User: The site on FAD assembly factor SdhE from Alphaproteobacteria is mostly helical and mixes nonpolar side chains with lysines and arginines. How does a nanobody cover the greasy parts while accommodating the charges beside them?

Target sequence: MTDSSEATLDTRRKRLIFRSWHRGTKEMDLLMGSFAEKHLPVLSEADVDAYERLLFEQDPDVYDWILGRLPVPAEHDTPVMTLLQGHRYA

Starting nanobody: EVQLVESGGGLVQPGRSLTLSCAASGFAVSENIVGWYRQAPGKQRELVAAIFEDEISYADSVKGRFTISRDNAKNSIYLQMNSLRPEDTALYYCAAFIFENLRMYWGQGTQVTVSS

Predicted starting complex, target first:
């Protein structure tokens, strides 16, 4: 499963990892940061696009969608949201 | 091997300034997330400032008073701390998240004490 050519992340994914760790609350930092460092290196470009769009939303809403406290909007009902909802940290 | 060595801590009076330095080896500061954390007695370690490429993040409590910078040629990271307050008293750690192995590394810390 591990591809020896490809521990290298592109700059976009590195910036998204940085942004995921720096959301502004301890809980969001841990949830999003741990998800990003685990998944962004291996997600498809389409999934990374979906994740990036999610990061433009308000963190209290995103947190509530991930925890199932609010229904996920149609525009964010994506494979990445499903992965986030199942993420071990949360 | 990764090493982070902090220096510049000390005892200072409230309202004064102090510059912390961190010499990094075993990785390039220009290519990774680097920053400063602090831990006061009886409290959890908290972010102070972090930098990656041209993006910088500060804790709300230090914004406007502290400035993170890095010198890629010296492979070093700095924290300029202005208008110091007693609540800034803490052990300050240099830290790096290294993308090559997706691990966080820490220095040993340098003590900053702000007191009359």
């Amino acid at each position: 499963m591990t591809d020896s050519s490809e521990a290298t992340l592109d700059t976009r994914r590195k910036r998204l990892i940085f942004r995921s760790w720096h959301r502004g609350t301890k809980e969001m930092d841990l949830l999003m940061g741990s998800f990003a460092e685990k998944h962004l290196p291996v997600l498809s470009e389409a999934d990374v696009d979906a994740y990036e769009r999610l990061l433009f939303e308000q963190d209290p809403d995103v947190y509530d969608w991930i925890l199932g406290r609010l229904p996920v909007p149609a525009e964010h009902d994506t494979p990445v949201m499903t992965l986030l909802q199942g993420h071990r940290y949360a | 091997e990764v090493q982070l060595v902090e220096s510049g801590g000390g005892l200072v009076q409230p309202g004064r300034s102090l510059t912390l330095s961190c010499a990094a080896s075993g990785f390039a500061v220009s290519e990774n997330i680097v920053g400063w954390y602090r831990q006061a007695p009886g409290k959890q370690r908290e972010l102070v400032a972090a930098i990656f490429e041209d993006e910088i993040s500060y804790a709300d409590s230090v914004k406007g008073r502290f400035t993170i910078s890095r010198d890629n040629a010296k492979n070093s990271i700095y924290l300029q701390m202005n208008s110091l307050r007693p609540e800034d008293t803490a052990l300050y750690y240099c830290a790096a998240f290294i993308f090559e192995n997706l691990r966080m590394y820490w220095g040993q810390g340098t003590q900053v004490t702000v007191s009359s």

Advisor: The starting design divides the work between loops. Its CDR2 surrounds target F18 and pairs acidic side chains with target R15 and R19, while CDR3 reaches target L9, K14, I17 and E37. Numbering runs sequentially along each chain, with no antibody scheme. All structures and substitution effects here are computed, not measured.

User: With the start as the reference, classify F99G as affinity-enhancing, affinity-reducing or neutral.

Advisor: Strongly affinity-reducing, by prediction. Binder F99 in CDR3 rests against target L9, K14 and I17. Glycine removes the ring and makes the backbone more flexible, either of which could explain why this candidate has no reliable bound pose.

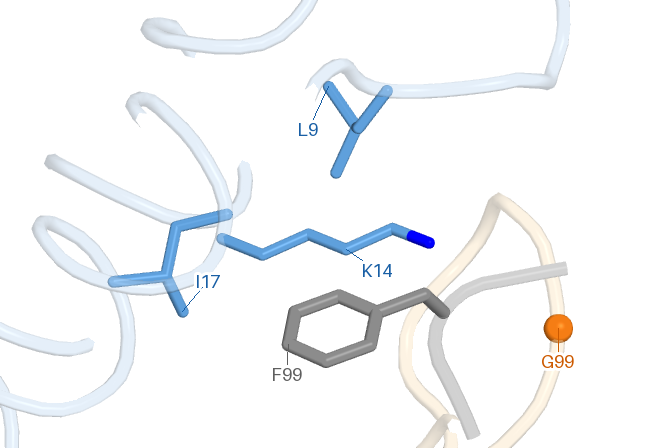
F99G is laid onto the reference pose near target L9, K14 and I17, with the old side chain gray, the new residue orange and target residues blue. The close-ups each come from a single predicted structure, whose polar contacts are dashed; some don't hold up in repeat predictions, and the text doesn't count them.

User: True or false: F99K strengthens binding.

Advisor: False; predicted binding gets much weaker. Lysine replaces the flat ring with a flexible, positive chain that would sit near target K14. Lost packing and repulsion are plausible causes, though the complex is too uncertain to show new contacts.

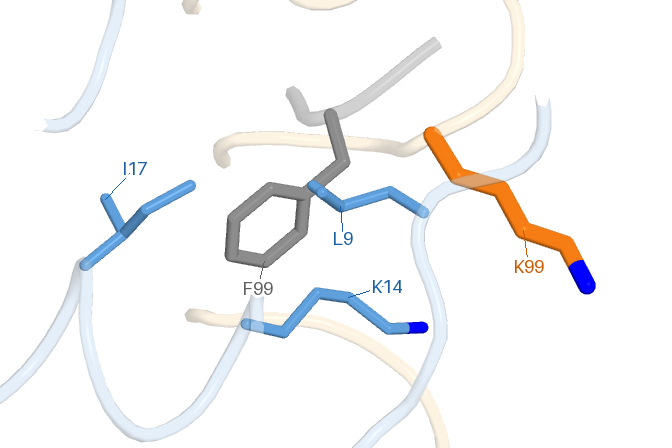
F99K is shown with target L9, K14 and I17.

User: What does A50W do to affinity?

Advisor: It sharply reduces predicted affinity. Binder A50 in CDR2 fits its methyl group against target F18 and H22. Tryptophan probably needs more room than that spot offers, and no dependable pose emerges.

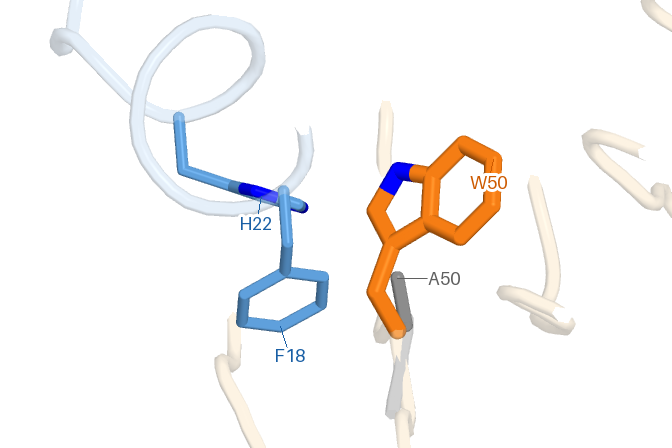
A50W is shown with target F18 and H22.

User: How would you classify F99L?

Advisor: As strongly affinity-reducing in the model. Leucine keeps the position nonpolar, yet the binder cannot be placed with confidence. Spanning target L9, K14 and I17 seems to take the ring's reach or flat shape as well.

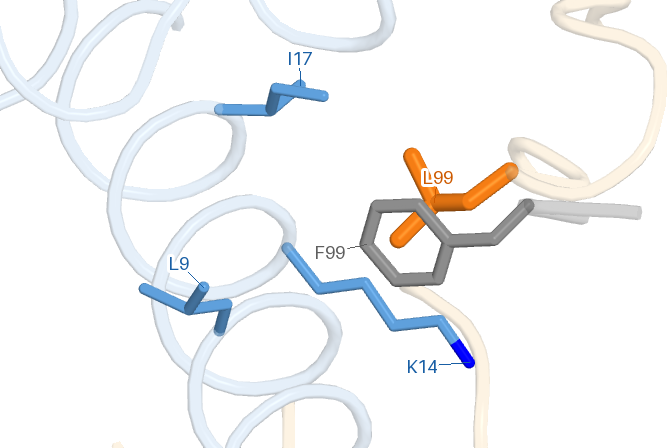
F99L is shown with target L9, K14 and I17.

User: True or false: E53S/E55T improves binding.

Advisor: False; computed binding is far weaker. In CDR2, binder E53 forms a salt bridge with target R15, while binder E55 bridges to target R15 and R19 and touches F18. Short, neutral side chains cannot make those bridges, and the pose becomes uncertain. This candidate does not separate the two substitutions.

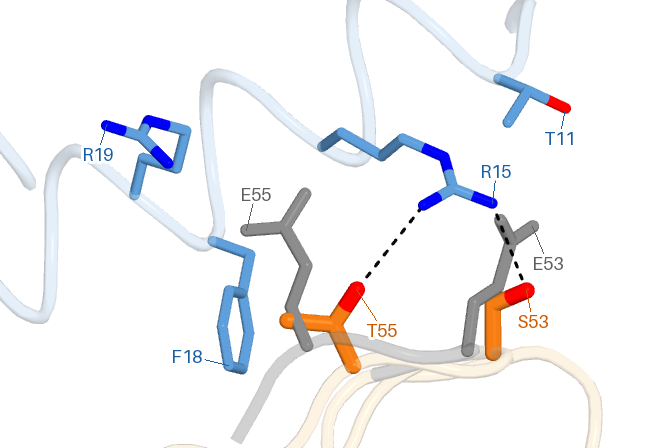
E53S/E55T is shown with target T11, R15, F18 and R19.

User: What happens to affinity with F99D?

Advisor: It is predicted to fall. Aspartate still touches target L9 and K14 and adds a salt bridge to K14, but misses I17. Elsewhere, binder I33 and F97 pick up target I17, and binder L47 meets target H22. Binder Q44 loses its hydrogen bond to target K26, and binder A50 and E53 stop packing against target H22 and R15, respectively. The gains apparently do not repay these losses.

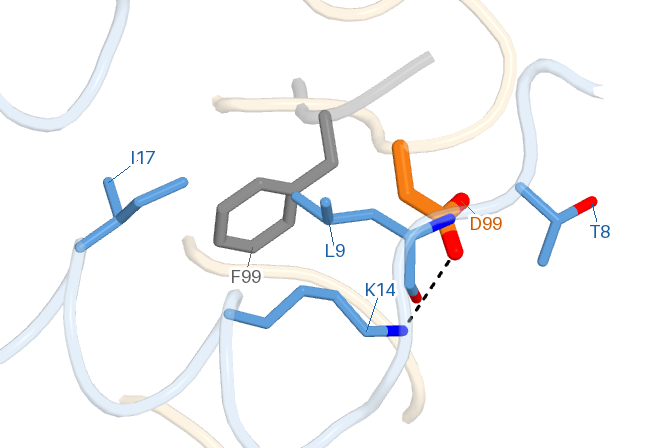
F99D is shown with target T8, L9, K14 and I17.

User: Is E55L affinity-enhancing, affinity-reducing or neutral?

Advisor: Affinity-enhancing, by prediction, so this candidate becomes the reference. The CDR2 position gives up its salt bridges to target R15 and R19, and leucine instead lies against target R15 and F18. Binder S57 also gains contact with that phenylalanine. Exposed salt bridges compete with water, so covering the ring and the arginine's hydrocarbon stem may be worth more here.

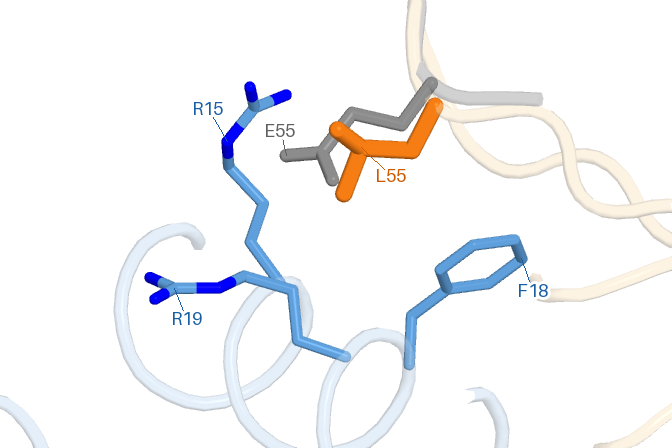
E55L is shown with target R15, F18 and R19.

User: True or false: adding F52D strengthens binding.

Advisor: False; modelled binding weakens greatly, leaving no trustworthy pose. Binder F52 in CDR2 lies across target K14, R15 and F18. Aspartate complements the nearby charges, but probably cannot replace a ring that covers both the aromatic residue and the long basic side chains.

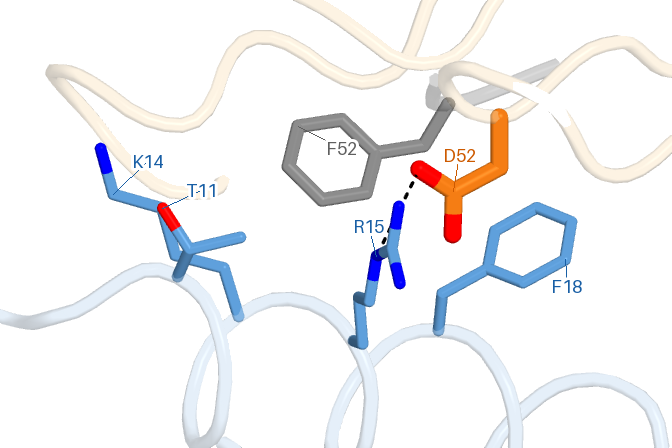
F52D is shown with target T11, K14, R15 and F18.

User: What does E53R do to affinity?

Advisor: It greatly reduces expected affinity. Binder E53 both leans on target R15 and pairs with its charge. Arginine would turn that attraction into repulsion, a likely reason the binder finds no convincing placement.

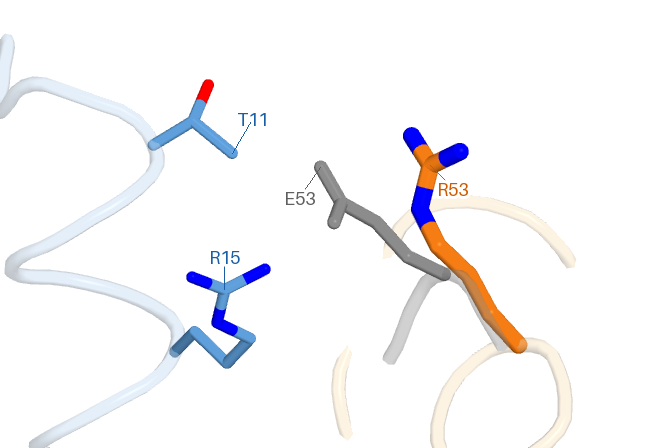
E53R is shown with target T11 and R15.

User: Classify E31P.

Advisor: Affinity-reducing, as computed. Binder E31 in CDR1 only grazes target K14, and proline makes no consistent contact. The contacts explain little here, though proline might constrain the loop unfavorably.

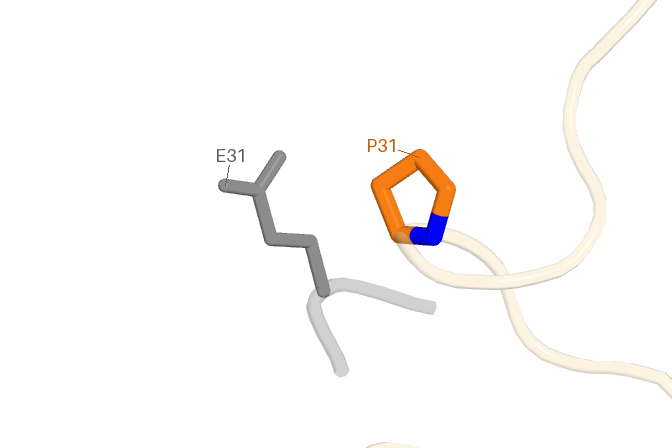
E31P is shown with no target residue close enough to be drawn.

User: True or false: F99L strengthens binding now that E55L is present.

Advisor: False; predicted binding is again far weaker. The ring's contacts with target L9, K14 and I17 give way to an uncertain pose. The improved CDR2 does not appear to compensate for a smaller side chain in CDR3.

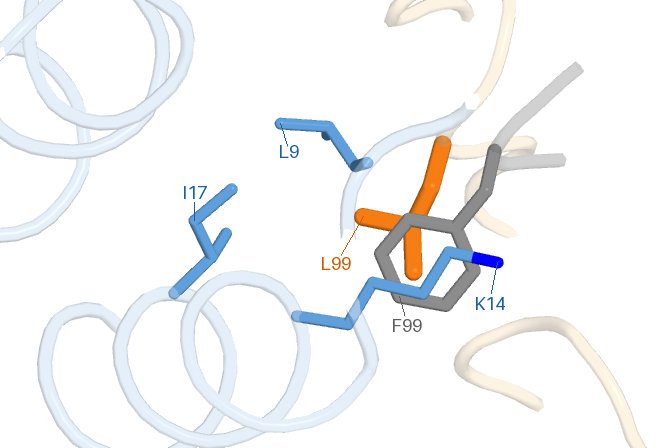
F99L is shown in the E55L background with target L9, K14 and I17.

User: How does I33T/A50S affect affinity?

Advisor: It leaves predicted affinity about the same, and the reference is unchanged. Binder T33 in CDR1 touches target F18 as isoleucine does, and binder S50 keeps alanine's contacts with target F18 and H22. Added polarity seems tolerable while these side chains stay compact.

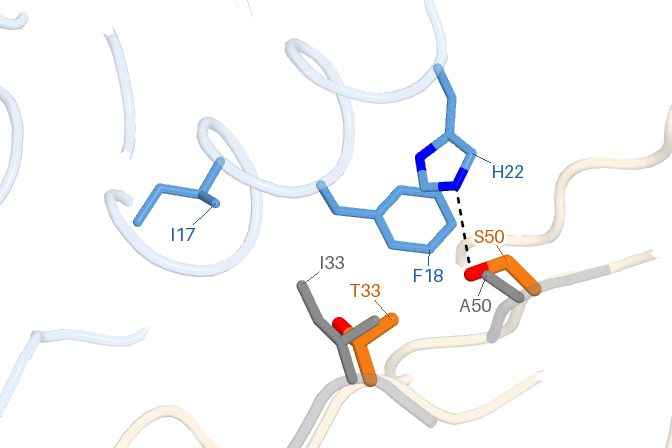
I33T/A50S is shown with target I17, F18 and H22.

User: Which class does I56V/F99E fall into?

Advisor: Strongly affinity-reducing, by prediction, with no reliable pose. Binder I56 in CDR2 only brushes target F18, whereas binder F99 covers target L9, K14 and I17. Given the other results at 99, replacing the ring with a carboxylate is the likelier cause, but neither substitution is isolated.

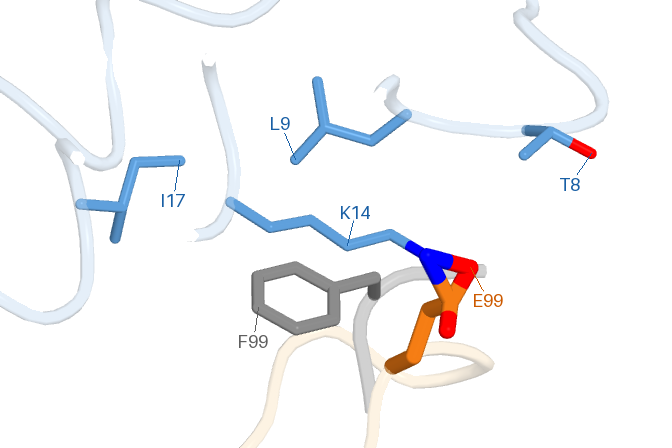
F99E is shown with target T8, L9, K14 and I17.

User: True or false: S57L improves binding.

Advisor: False; computed binding gets weaker. Leucine at this CDR2 position keeps serine's contacts with target F18 and H22, and binder I33, F97 and M104 newly meet target W21. The contacts do not explain the decline, but they show that touching more residues need not mean a better fit.

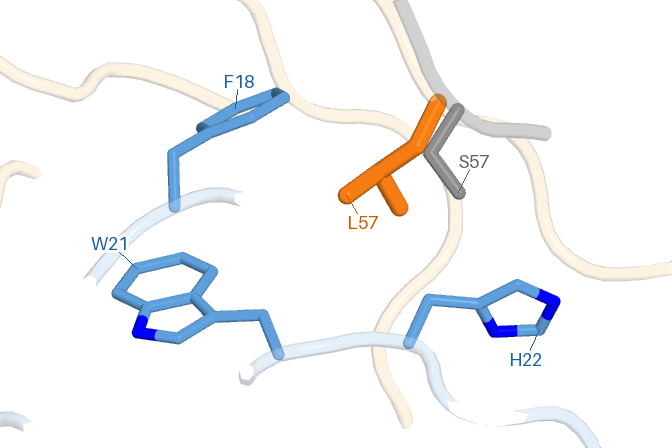
S57L is shown with target F18, W21 and H22.

User: What does E31K/F99Q do to affinity?

Advisor: It lowers modelled affinity sharply, and the pose is unresolved. Lysine reverses a binder charge near target K14, while glutamine puts a polar amide where the ring meets target L9, K14 and I17. Either could contribute.

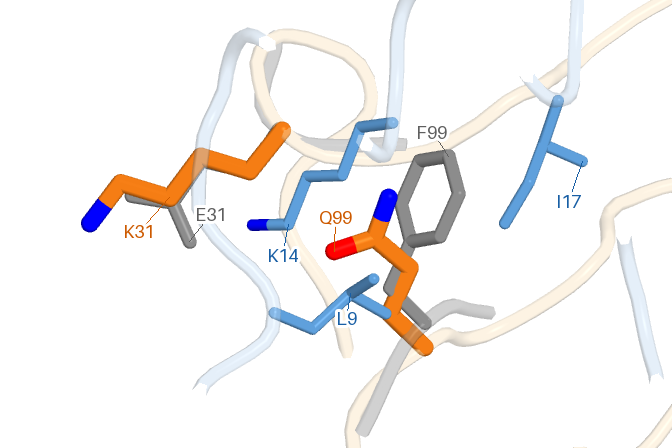
E31K/F99Q is laid onto the reference pose with target L9, K14 and I17.

User: Classify I51L/F97L.

Advisor: Affinity-enhancing in the prediction, so both substitutions join E55L in the reference. Binder position 51 in CDR2 skims target F18 before and after. In CDR3, binder F97 rests against target E37, while leucine only grazes target I17 and E37. Withdrawing a bulky ring from beside a carboxylate might help, as might altered loop packing, but the contacts give no clear reason and the credit belongs to the pair.

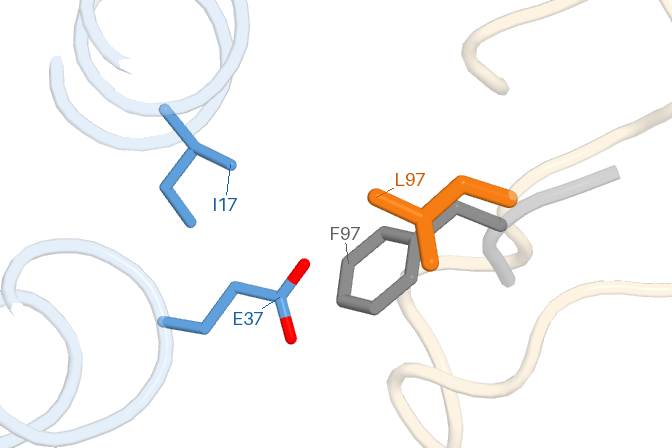
F97L is shown with target I17 and E37.

User: True or false: D54K strengthens binding.

Advisor: False; binding is expected to weaken. Binder D54 in CDR2 forms a salt bridge with target R15, whereas lysine holds no stable contact. Losing that charge pair probably accounts for the drop.

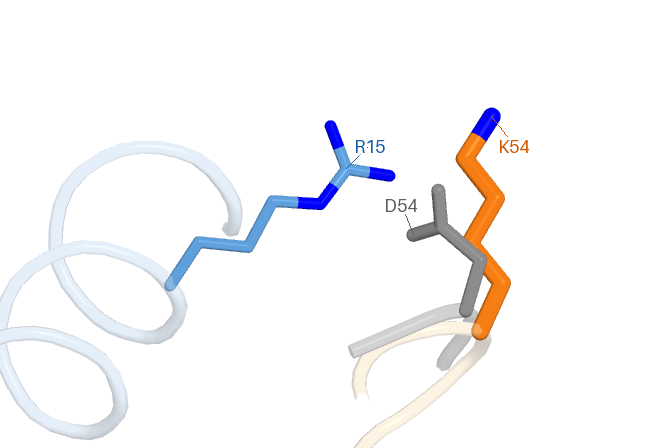
D54K is shown with target R15.

User: What happens to affinity with F99L/L102Y?

Advisor: Predicted affinity falls steeply. Binder L99 retains target K14 but loses L9 and I17. Also in CDR3, binder L102 lightly touches target L9, E37 and P41, while tyrosine settles against E37. The hydrogen bond from binder framework Q44 to target K26 disappears too. The result matches F99L alone, leaving tyrosine's own effect unknown.

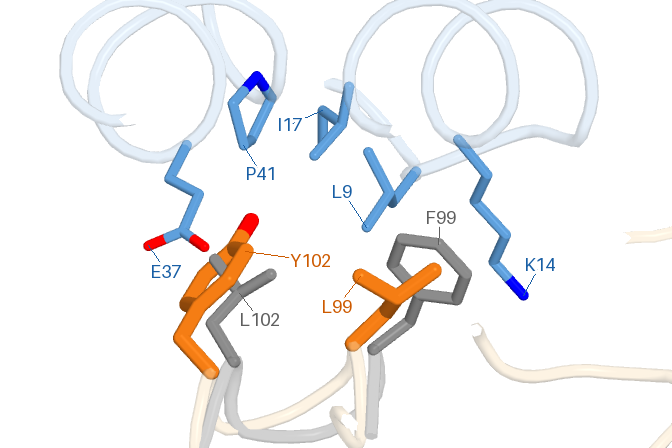
F99L/L102Y is shown with target L9, K14, I17, E37 and P41.

User: Is D54W/L55Y affinity-enhancing, affinity-reducing or neutral?

Advisor: Strongly affinity-reducing, as modelled. Binder W54 lies against target R15 without aspartate's salt bridge. Binder Y55 keeps leucine's contacts with target R15 and F18, but binder S57 loses touch with that phenylalanine. Lost charge pairing and crowding by the large rings are both plausible causes.

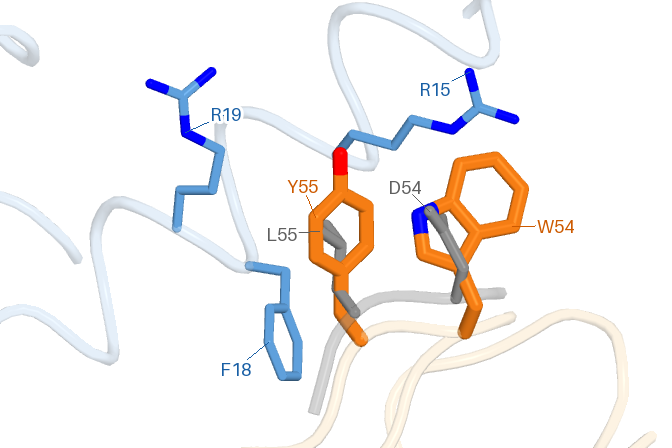
D54W/L55Y is shown with target R15, F18 and R19.

User: Which candidate ranks best overall?

Advisor: The one carrying I51L/E55L/F97L. It is predicted to bind far better than the start, with a confidently modelled interface.

Its sequence: EVQLVESGGGLVQPGRSLTLSCAASGFAVSENIVGWYRQAPGKQRELVAALFEDLISYADSVKGRFTISRDNAKNSIYLQMNSLRPEDTALYYCAALIFENLRMYWGQGTQVTVSS

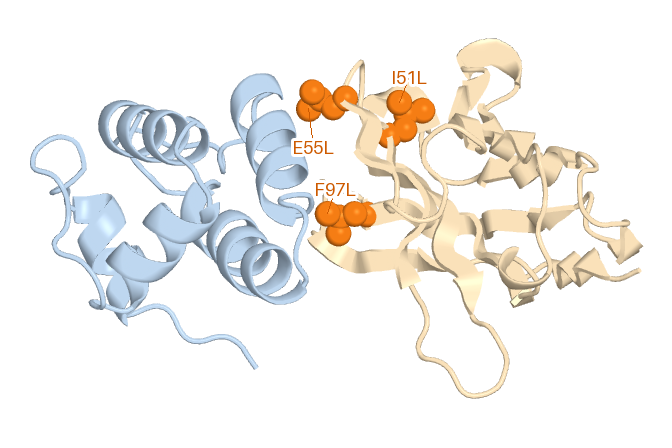
The whole final complex is shown with the target pale blue, the binder pale orange and the I51L/E55L/F97L side chains as orange spheres.

User: What does this target want from a binder?

Advisor: The predictions favor phenylalanine at binder 99, against target L9, K14 and I17, and at binder 52, across target K14, R15 and F18. They favor acidic side chains at binder 53 and 54 to pair with target R15, but leucine at 55 to cover target R15 and F18. Leucines at binder 51 and 97 are favored as a pair.

Around target F18 and H22, small side chains suit binder 50 and 57, and threonine at 33 is tolerated together with serine at 50. The best candidate also keeps the hydrogen bond from binder Q44 to target K26, though its worth is untested.

On the binder, the predictions argue against replacing F52 or F99, placing positive charge at 53 or 54, adding bulk at 50 or 57, putting proline at 31, or installing large aromatics at 54 and 55 together.